The target is a putative Xre family protein from Nostocales, or possibly one domain of it. The site lies mainly on its helices and extends into neighbouring loops.

Target sequence: MNFTSMIEDNQQEQEKSPLRLLREEAGLTRPQVKQIIGVSERRQADWESGKAMPSAENIASLCRLYKVSLKTMFKSLGIDVSSIPNDE

The binder is a nanobody, numbered sequentially along its chain rather than by an antibody scheme.

Starting sequence: QVQLQESGGGLVQAGDSLRLSCAASGRISSIFYSGWFRQAPGKEREFVAASFVENRYADSVKGRFTISRNNAKNTVYLQMNSLKPEDTAVYYCVALIQPEGSVPGPGGWRFYWGQGTQVTVSS

Here is the predicted structure of the unmutated complex.
Amino acid sequence: MNFTSMIEDNQQEQEKSPLRLLREEAGLTRPQVKQIIGVSERRQADWESGKAMPSAENIASLCRLYKVSLKTMFKSLGIDVSSIPNDE
Amino acid sequence: QVQLQESGGGLVQAGDSLRLSCAASGRISSIFYSGWFRQAPGKEREFVAASFVENRYADSVKGRFTISRNNAKNTVYLQMNSLKPEDTAVYYCVALIQPEGSVPGPGGWRFYWGQGTQVTVSS
């Protein structure tokens, strides 16, 4: 069952940030994200584990793809947004 | 050590309401994300609702389901109104938690999932 596999992934500490959950909220796998925005699965895994930071262009693409605000995306990447003014 | 326990599932009629609860137990420093996913037989798990920076909902449940919290009890709720047979599934809660005593920051955060609670909506 897919749920059991996700539990096993958590036990192996594959995810250290909410970014993976934002992808899962959107119902997307890493291969699907690769097909849509052209970013390799390895790079996606590095972002989701905190080993690397996406470029500004990739952040924008992720926001559009996952349908989240920049503030939500920055917080998912571990960036403190508490003093950043809201736009609208 | 840290565990999530869902409750509130059951068998109901279309149009009814249910409230699911997910209580986090153990020594907890912070909860960064709480959410609900569901899985119907023969289908892939799908997102339902999450409380993070803002509350987020799957399109199929917007306006009918509401996520909320009681921080004093480390409990997240899913109020499900106007239930439809399509809502039949096992509902799983998920949380991203910093246990007490773990390293501050993302290195100390851990995912936890509940065991699931069955919701069945008959027509």

All structures and binding effects here are computed, not measured. At the start, the nanobody's CDR loops and framework meet the target around P18, L21, E24, E25, T72 and K75. Each step changes the parent sequence, the best design so far, and is compared with it. Changed residues always belong to the binder.

Step 1. What does V53I+F111L do? V53 in CDR2 rests against target T72 and K75, and F111 in CDR3 against target E15 and L21.

Prediction: Predicted affinity is essentially unchanged, and the parent sequence stays. I53 also reaches target K71, while L111 keeps only L21. Both changes may be mild, or they may offset each other.

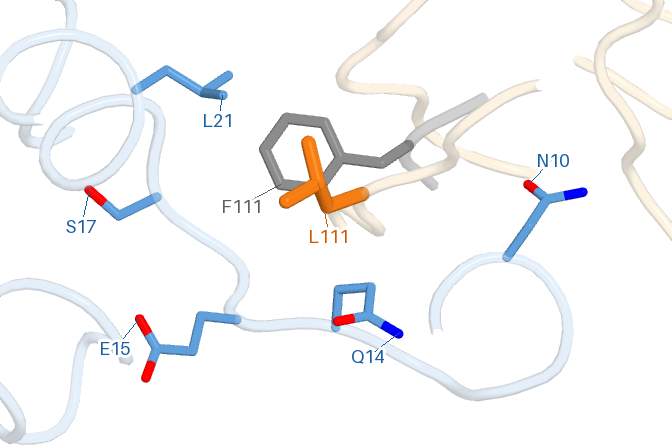
F111L near target E15 and L21, with the old side chain gray, the new one orange and target residues blue. In every panel, a dashed line is a polar contact in that particular model; the text counts only contacts that most of the models share.

Step 2. What follows from S102T? This CDR3 serine makes no lasting contact with the target.

Prediction: Binding is expected to stay about level, so the change is not kept. Threonine makes no lasting contact either, leaving its extra methyl group without an evident partner.

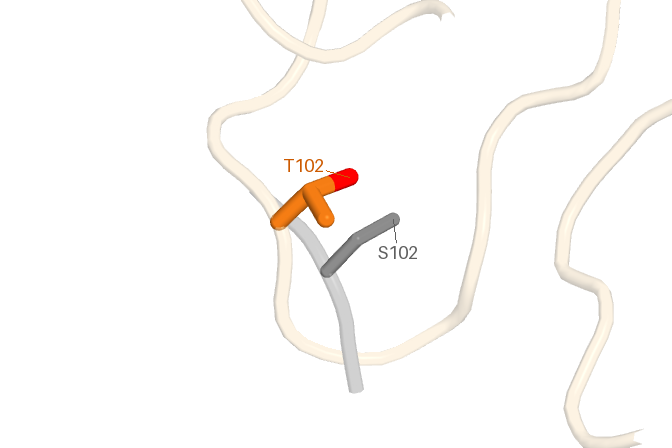
S102T, with no target residue near enough to draw.

Step 3. How does V94N affect the complex? V94, at the base of CDR3, just grazes target L21.

Prediction: It is predicted to destabilize the complex and is dropped. No reliable binding arrangement emerges. A polar amide may be a poor neighbour for leucine, or may unsettle the base of the loop.

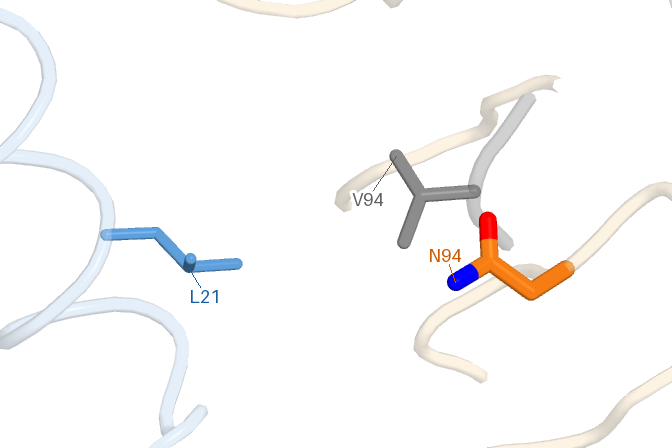
V94N beside target L21.

Step 4. What happens with V53E+Y112S? V53 touches target T72 and K75, while Y112 in CDR3 has no regular target partner.

Prediction: The variant is expected to be a stronger binder and becomes the parent sequence. E53 lies along target K71, T72 and K75 and forms salt bridges with both lysines. Binder F32 gains contacts with target P18 and K75, while S112 stays uninvolved. Charge pairing is a plausible reason, though this step cannot separate the two changes.

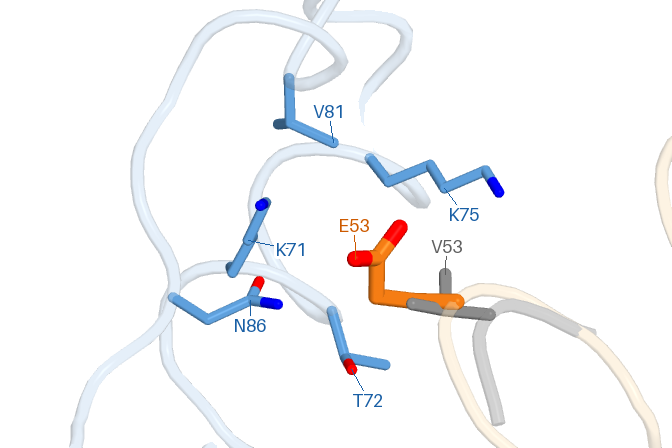
V53E among target K71, T72 and K75.

Step 5. What is the effect of R56K? R56 in CDR2 forms a salt bridge with target E25.

Prediction: Predicted affinity decreases, and R56 stays. Lysine keeps the bridge, but the nanobody repositions. Despite new contacts from binder I31 and F32, Y33 loses its hydrogen bond to target E25, and framework F37 and F47 leave target E24 and E25. Arginine's reach and shape probably matter as well as its charge.

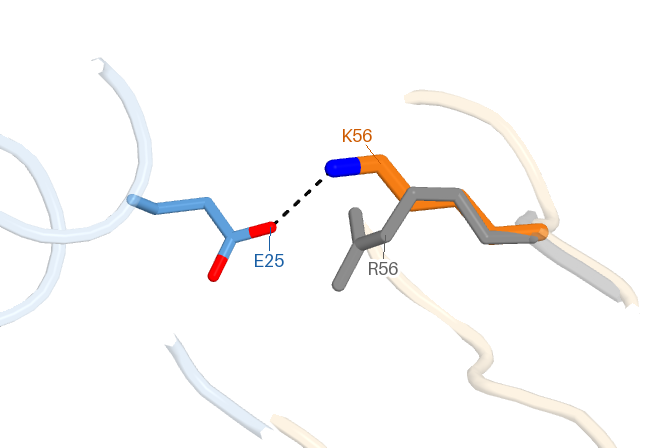
R56K beside target E25.

Step 6. How does F52I+F111Y fare? F52 in CDR2 nestles against target P18, T72, K75 and S76. F111 currently touches target N10, K16 and L21.

Prediction: The pair is predicted to diminish binding greatly and is discarded. The complex has no dependable model. Losing the ring at 52 could leave a gap, but the hydroxyl added at 111 may also contribute.

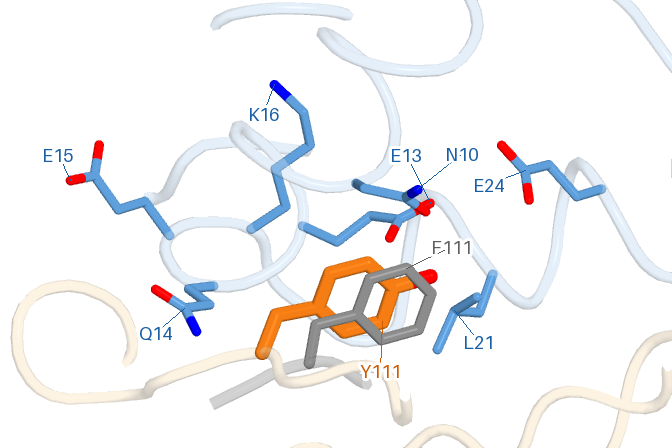
F111Y near target N10, K16 and L21.

Step 7. What comes of F52W+R56N? F52 covers target P18, T72, K75 and S76, and R56 pairs with target E25.

Prediction: This variant is expected to be a much weaker binder and is set aside. Its placement is uncertain. Tryptophan may crowd the site, and neutral asparagine cannot form the salt bridge, so either could be responsible.

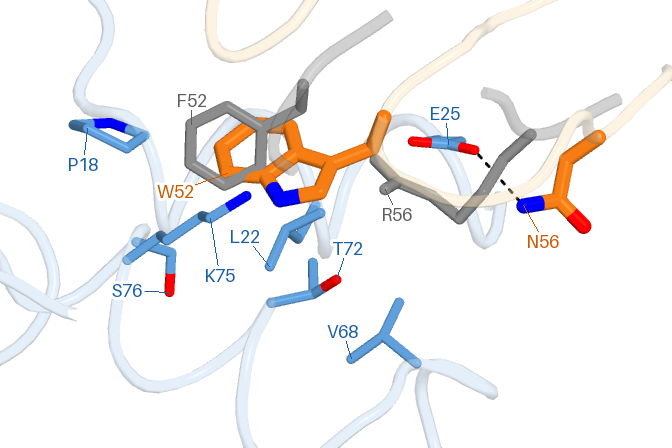
F52W+R56N near target P18, E25, T72 and K75.

Step 8. What does S102T do in the present parent sequence? S102 has no persistent contact with the target.

Prediction: It is predicted to boost binding and is carried forward. T102 remains out of steady contact, but L96 in CDR3 now meets target L21. The loop may settle differently. The same change was neutral in step 2, and the contacts do not establish why the results differ.

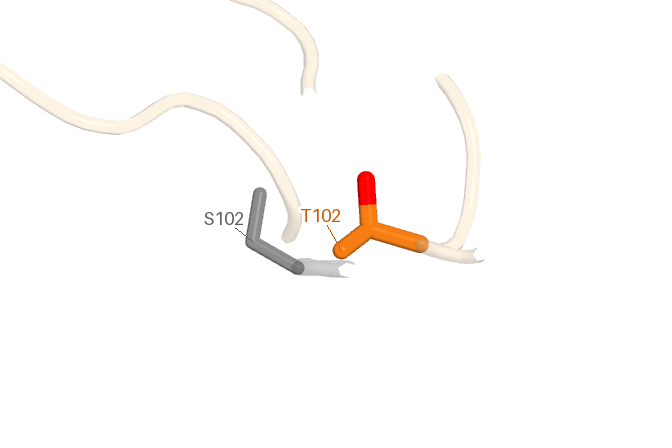
S102T, with no target residue in drawing range.

Step 9. What about A50Q? A50 in CDR2 only brushes target E25.

Prediction: Predicted affinity decreases sharply, so alanine stays. No trustworthy arrangement is found. There is probably little room for a long side chain here, since binder Y33, F47 and R56 already gather around E25.

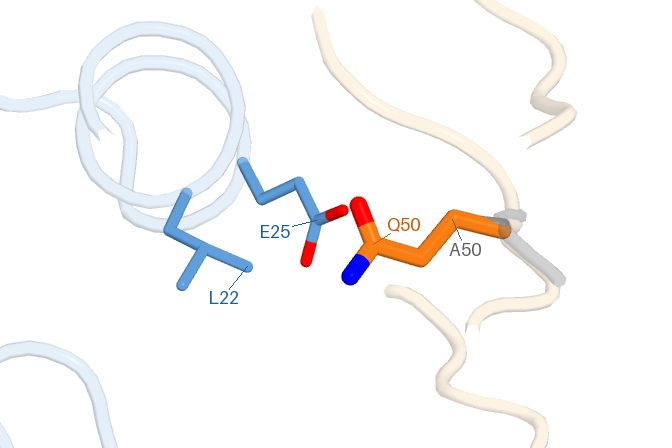
A50Q near target L22 and E25.

Step 10. What results from E53V? E53 touches target K71, T72 and K75 and pairs its charge with both lysines.

Prediction: The variant is predicted to bind more weakly, and E53 is retained. Valine touches T72 and K75 but forms no salt bridges. This single reversal supports a role for the glutamate in the gain at step 4.

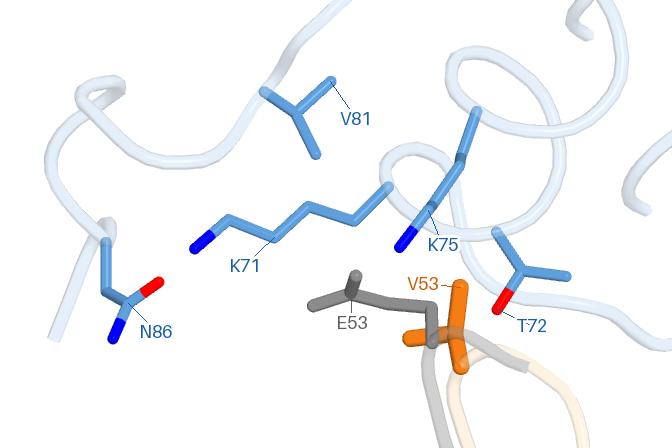
E53V among target K71, T72 and K75.

Step 11. How does the complex respond to F111I? F111 lies against target K16 and L21.

Prediction: The change is predicted to destabilize the complex and is not adopted. I111 keeps only L21, and the nanobody moves, separating binder F32 from target P18 and K75 and binder L96 from target L21. Side-chain shape may matter, since leucine was tolerated in step 1, though alongside another change and in an earlier parent sequence.

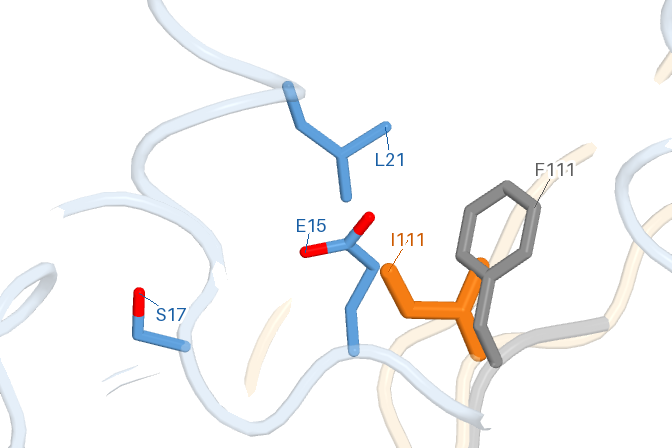
F111I near target E15, S17 and L21.

Step 12. What does A50H do? The alanine's methyl group makes only glancing contact with target E25.

Prediction: It is expected to be a far weaker binder, leaving the parent sequence as it is. H50 touches E25 and hydrogen-bonds to it, so the new contacts do not explain the loss. Together with A50Q, the result suggests that extra bulk costs more here than a hydrogen bond repays.

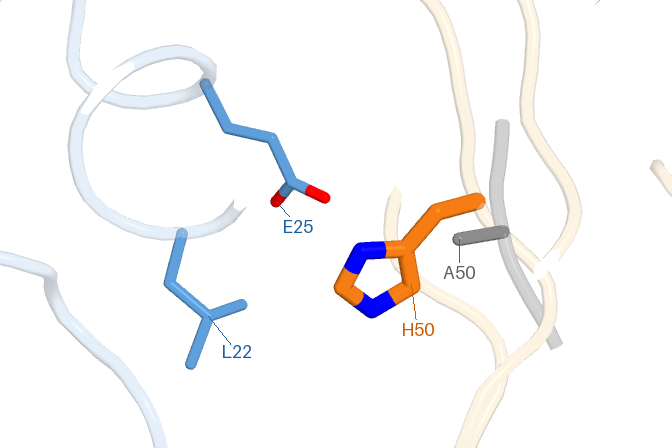
A50H near target L22 and E25.

Step 13. What follows from F52Y? F52 contacts target P18, T72, K75 and S76, and its backbone hydrogen-bonds to K75.

Prediction: Predicted affinity decreases steeply, and the change is dropped. The nanobody sits differently, with Y52 against target L22 and E25. Binder F32 finds target L21, L22 and S76, but E53 loses both salt bridges. The original niche seems unable to accommodate an added hydroxyl.

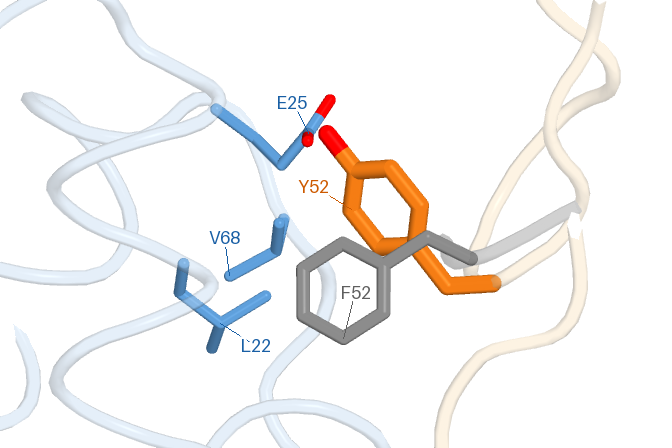
F52Y near target L22, E25 and V68.

Step 14. How does F52D fare? The F52 ring sits among target P18, T72, K75 and S76, with a backbone hydrogen bond to K75.

Prediction: It is predicted to bind much more weakly, so F52 stays. D52 only skims T72 and K75. The nanobody moves and gains contacts, including a salt bridge from binder R45 to target E24, but the E53 bridge to target K71 breaks. A short acid apparently cannot replace the ring's nonpolar surface, even near a lysine.

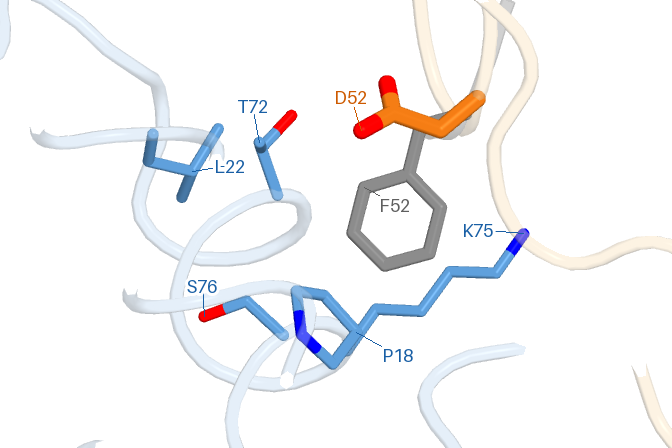
F52D near target P18, T72, K75 and S76.

Step 15. What is the effect of Q98L? Q98 in CDR3 has no consistent target contact.

Prediction: The variant is predicted to bind more tightly and becomes the parent sequence. L98 has no consistent contact either, but binder W109 now reaches target G78. Leucine may influence how CDR3 folds, although the contacts leave the cause open.

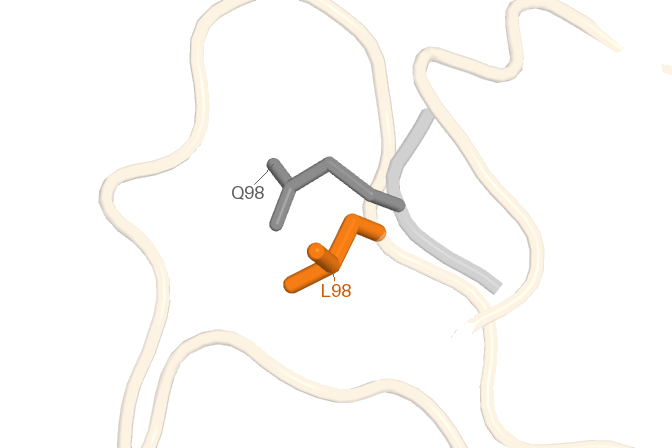
Q98L, with no target residue close enough to show.

Step 16. What happens with Y33I? Y33 in CDR1 leans on target L21 and E25 and hydrogen-bonds to E25.

Prediction: The change is predicted to diminish binding severely and is discarded. The nanobody reorients, and I33 meets target F3 instead. Binder I31 and F32 gain contacts, but F37 and F47 lose target E24 and E25. Tyrosine probably suits this mixed surface by offering a ring to the leucine and a hydroxyl to the glutamate.

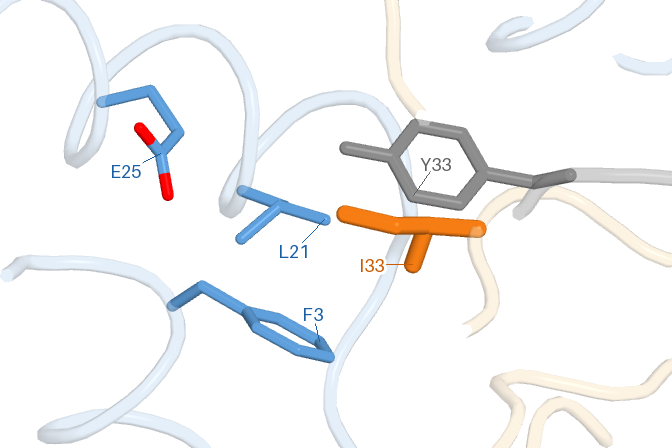
Y33I with target F3, L21 and E25.

Step 17. What comes of F52W+P106Y? F52 contacts target P18, T72, K75 and S76, with its backbone bonded to K75. P106 in CDR3 lightly touches target G50, L77 and G78.

Prediction: The pair is predicted to destabilize the complex greatly and is not kept. No convincing arrangement emerges. Crowding by W52 would fit step 7, but tryptophan is never tested alone here, and replacing proline could also reshape CDR3.

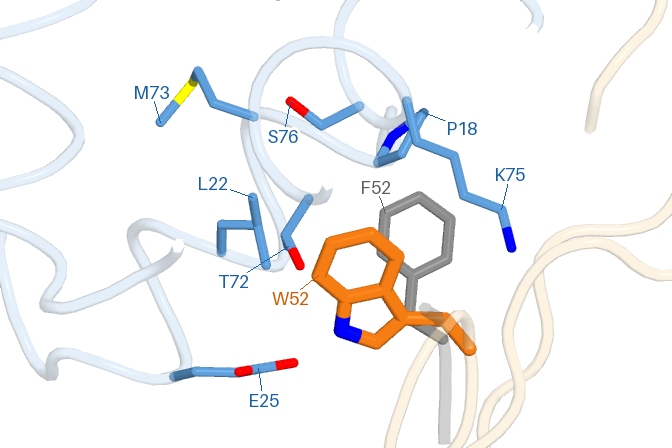
F52W near target P18, T72, K75 and S76.

Step 18. How does F111W affect binding? F111 now rests against target K16.

Prediction: Predicted affinity decreases markedly, and F111 stays. W111 also touches K16, so the contacts offer no explanation. The larger ring may be hard to fit at this end of CDR3.

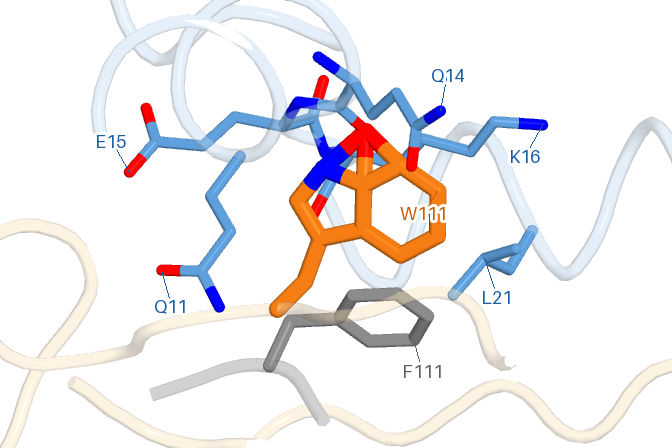
F111W near target E15, K16 and L21.

Step 19. What does E53R do? E53 lies along target K71, T72 and K75, with salt bridges to the two lysines.

Prediction: The variant is expected to be a much weaker binder and is set aside. R53 instead hydrogen-bonds to the backbone of target K67. The nanobody is displaced: its I31 and F32 gain contacts, but Y33 loses target E25 and F37 loses target E24. Repulsion from the lysines is the likely cause, consistent with glutamate faring best here, valine less well and arginine worst.

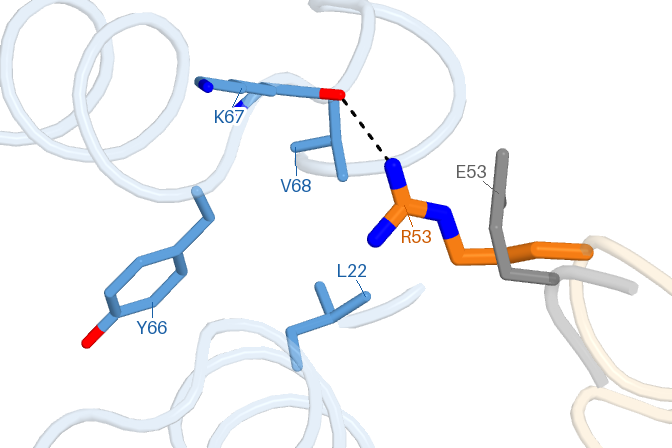
E53R near target Y66, K67 and V68.

The best design overall comes from step 15 and carries V53E+Q98L+S102T+Y112S. It is expected to be a much stronger binder than the start, though its modelled interface is only moderately confident.

Final sequence: QVQLQESGGGLVQAGDSLRLSCAASGRISSIFYSGWFRQAPGKEREFVAASFEENRYADSVKGRFTISRNNAKNTVYLQMNSLKPEDTAVYYCVALILPEGTVPGPGGWRFSWGQGTQVTVSS

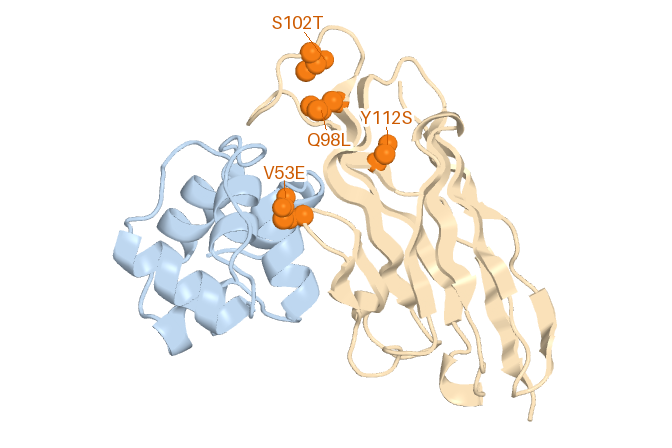
The final complex, with the target pale blue, the binder pale orange and side chains that differ from the start as orange spheres.

The predictions favor a binder that holds two neighbouring patches of this target. At the first, phenylalanine at binder position 52 fits against target P18, T72, K75 and S76, with F32 also touching P18 and K75. Glutamate at 53 complements target K71 and K75. Every variant replacing F52 is predicted to bind far more weakly, and a positive charge at 53 is strongly disfavored.

At the second patch, around target L21, E24 and E25, the predictions favor tyrosine at binder position 33, arginine at 56 and a small alanine at 50, with framework F37 and F47 alongside. They argue against enlarging 50, removing the ring and hydroxyl at 33, exchanging R56 for lysine or putting asparagine at 94.

In CDR3, L96 and W109 supply nonpolar contacts with target P18, L21 and G78, and F111 meets target K16. Phenylalanine is favored over isoleucine or tryptophan at 111. L98 and T102 appear to help indirectly, the latter perhaps depending on the surrounding sequence, while the contribution of S112 remains unknown.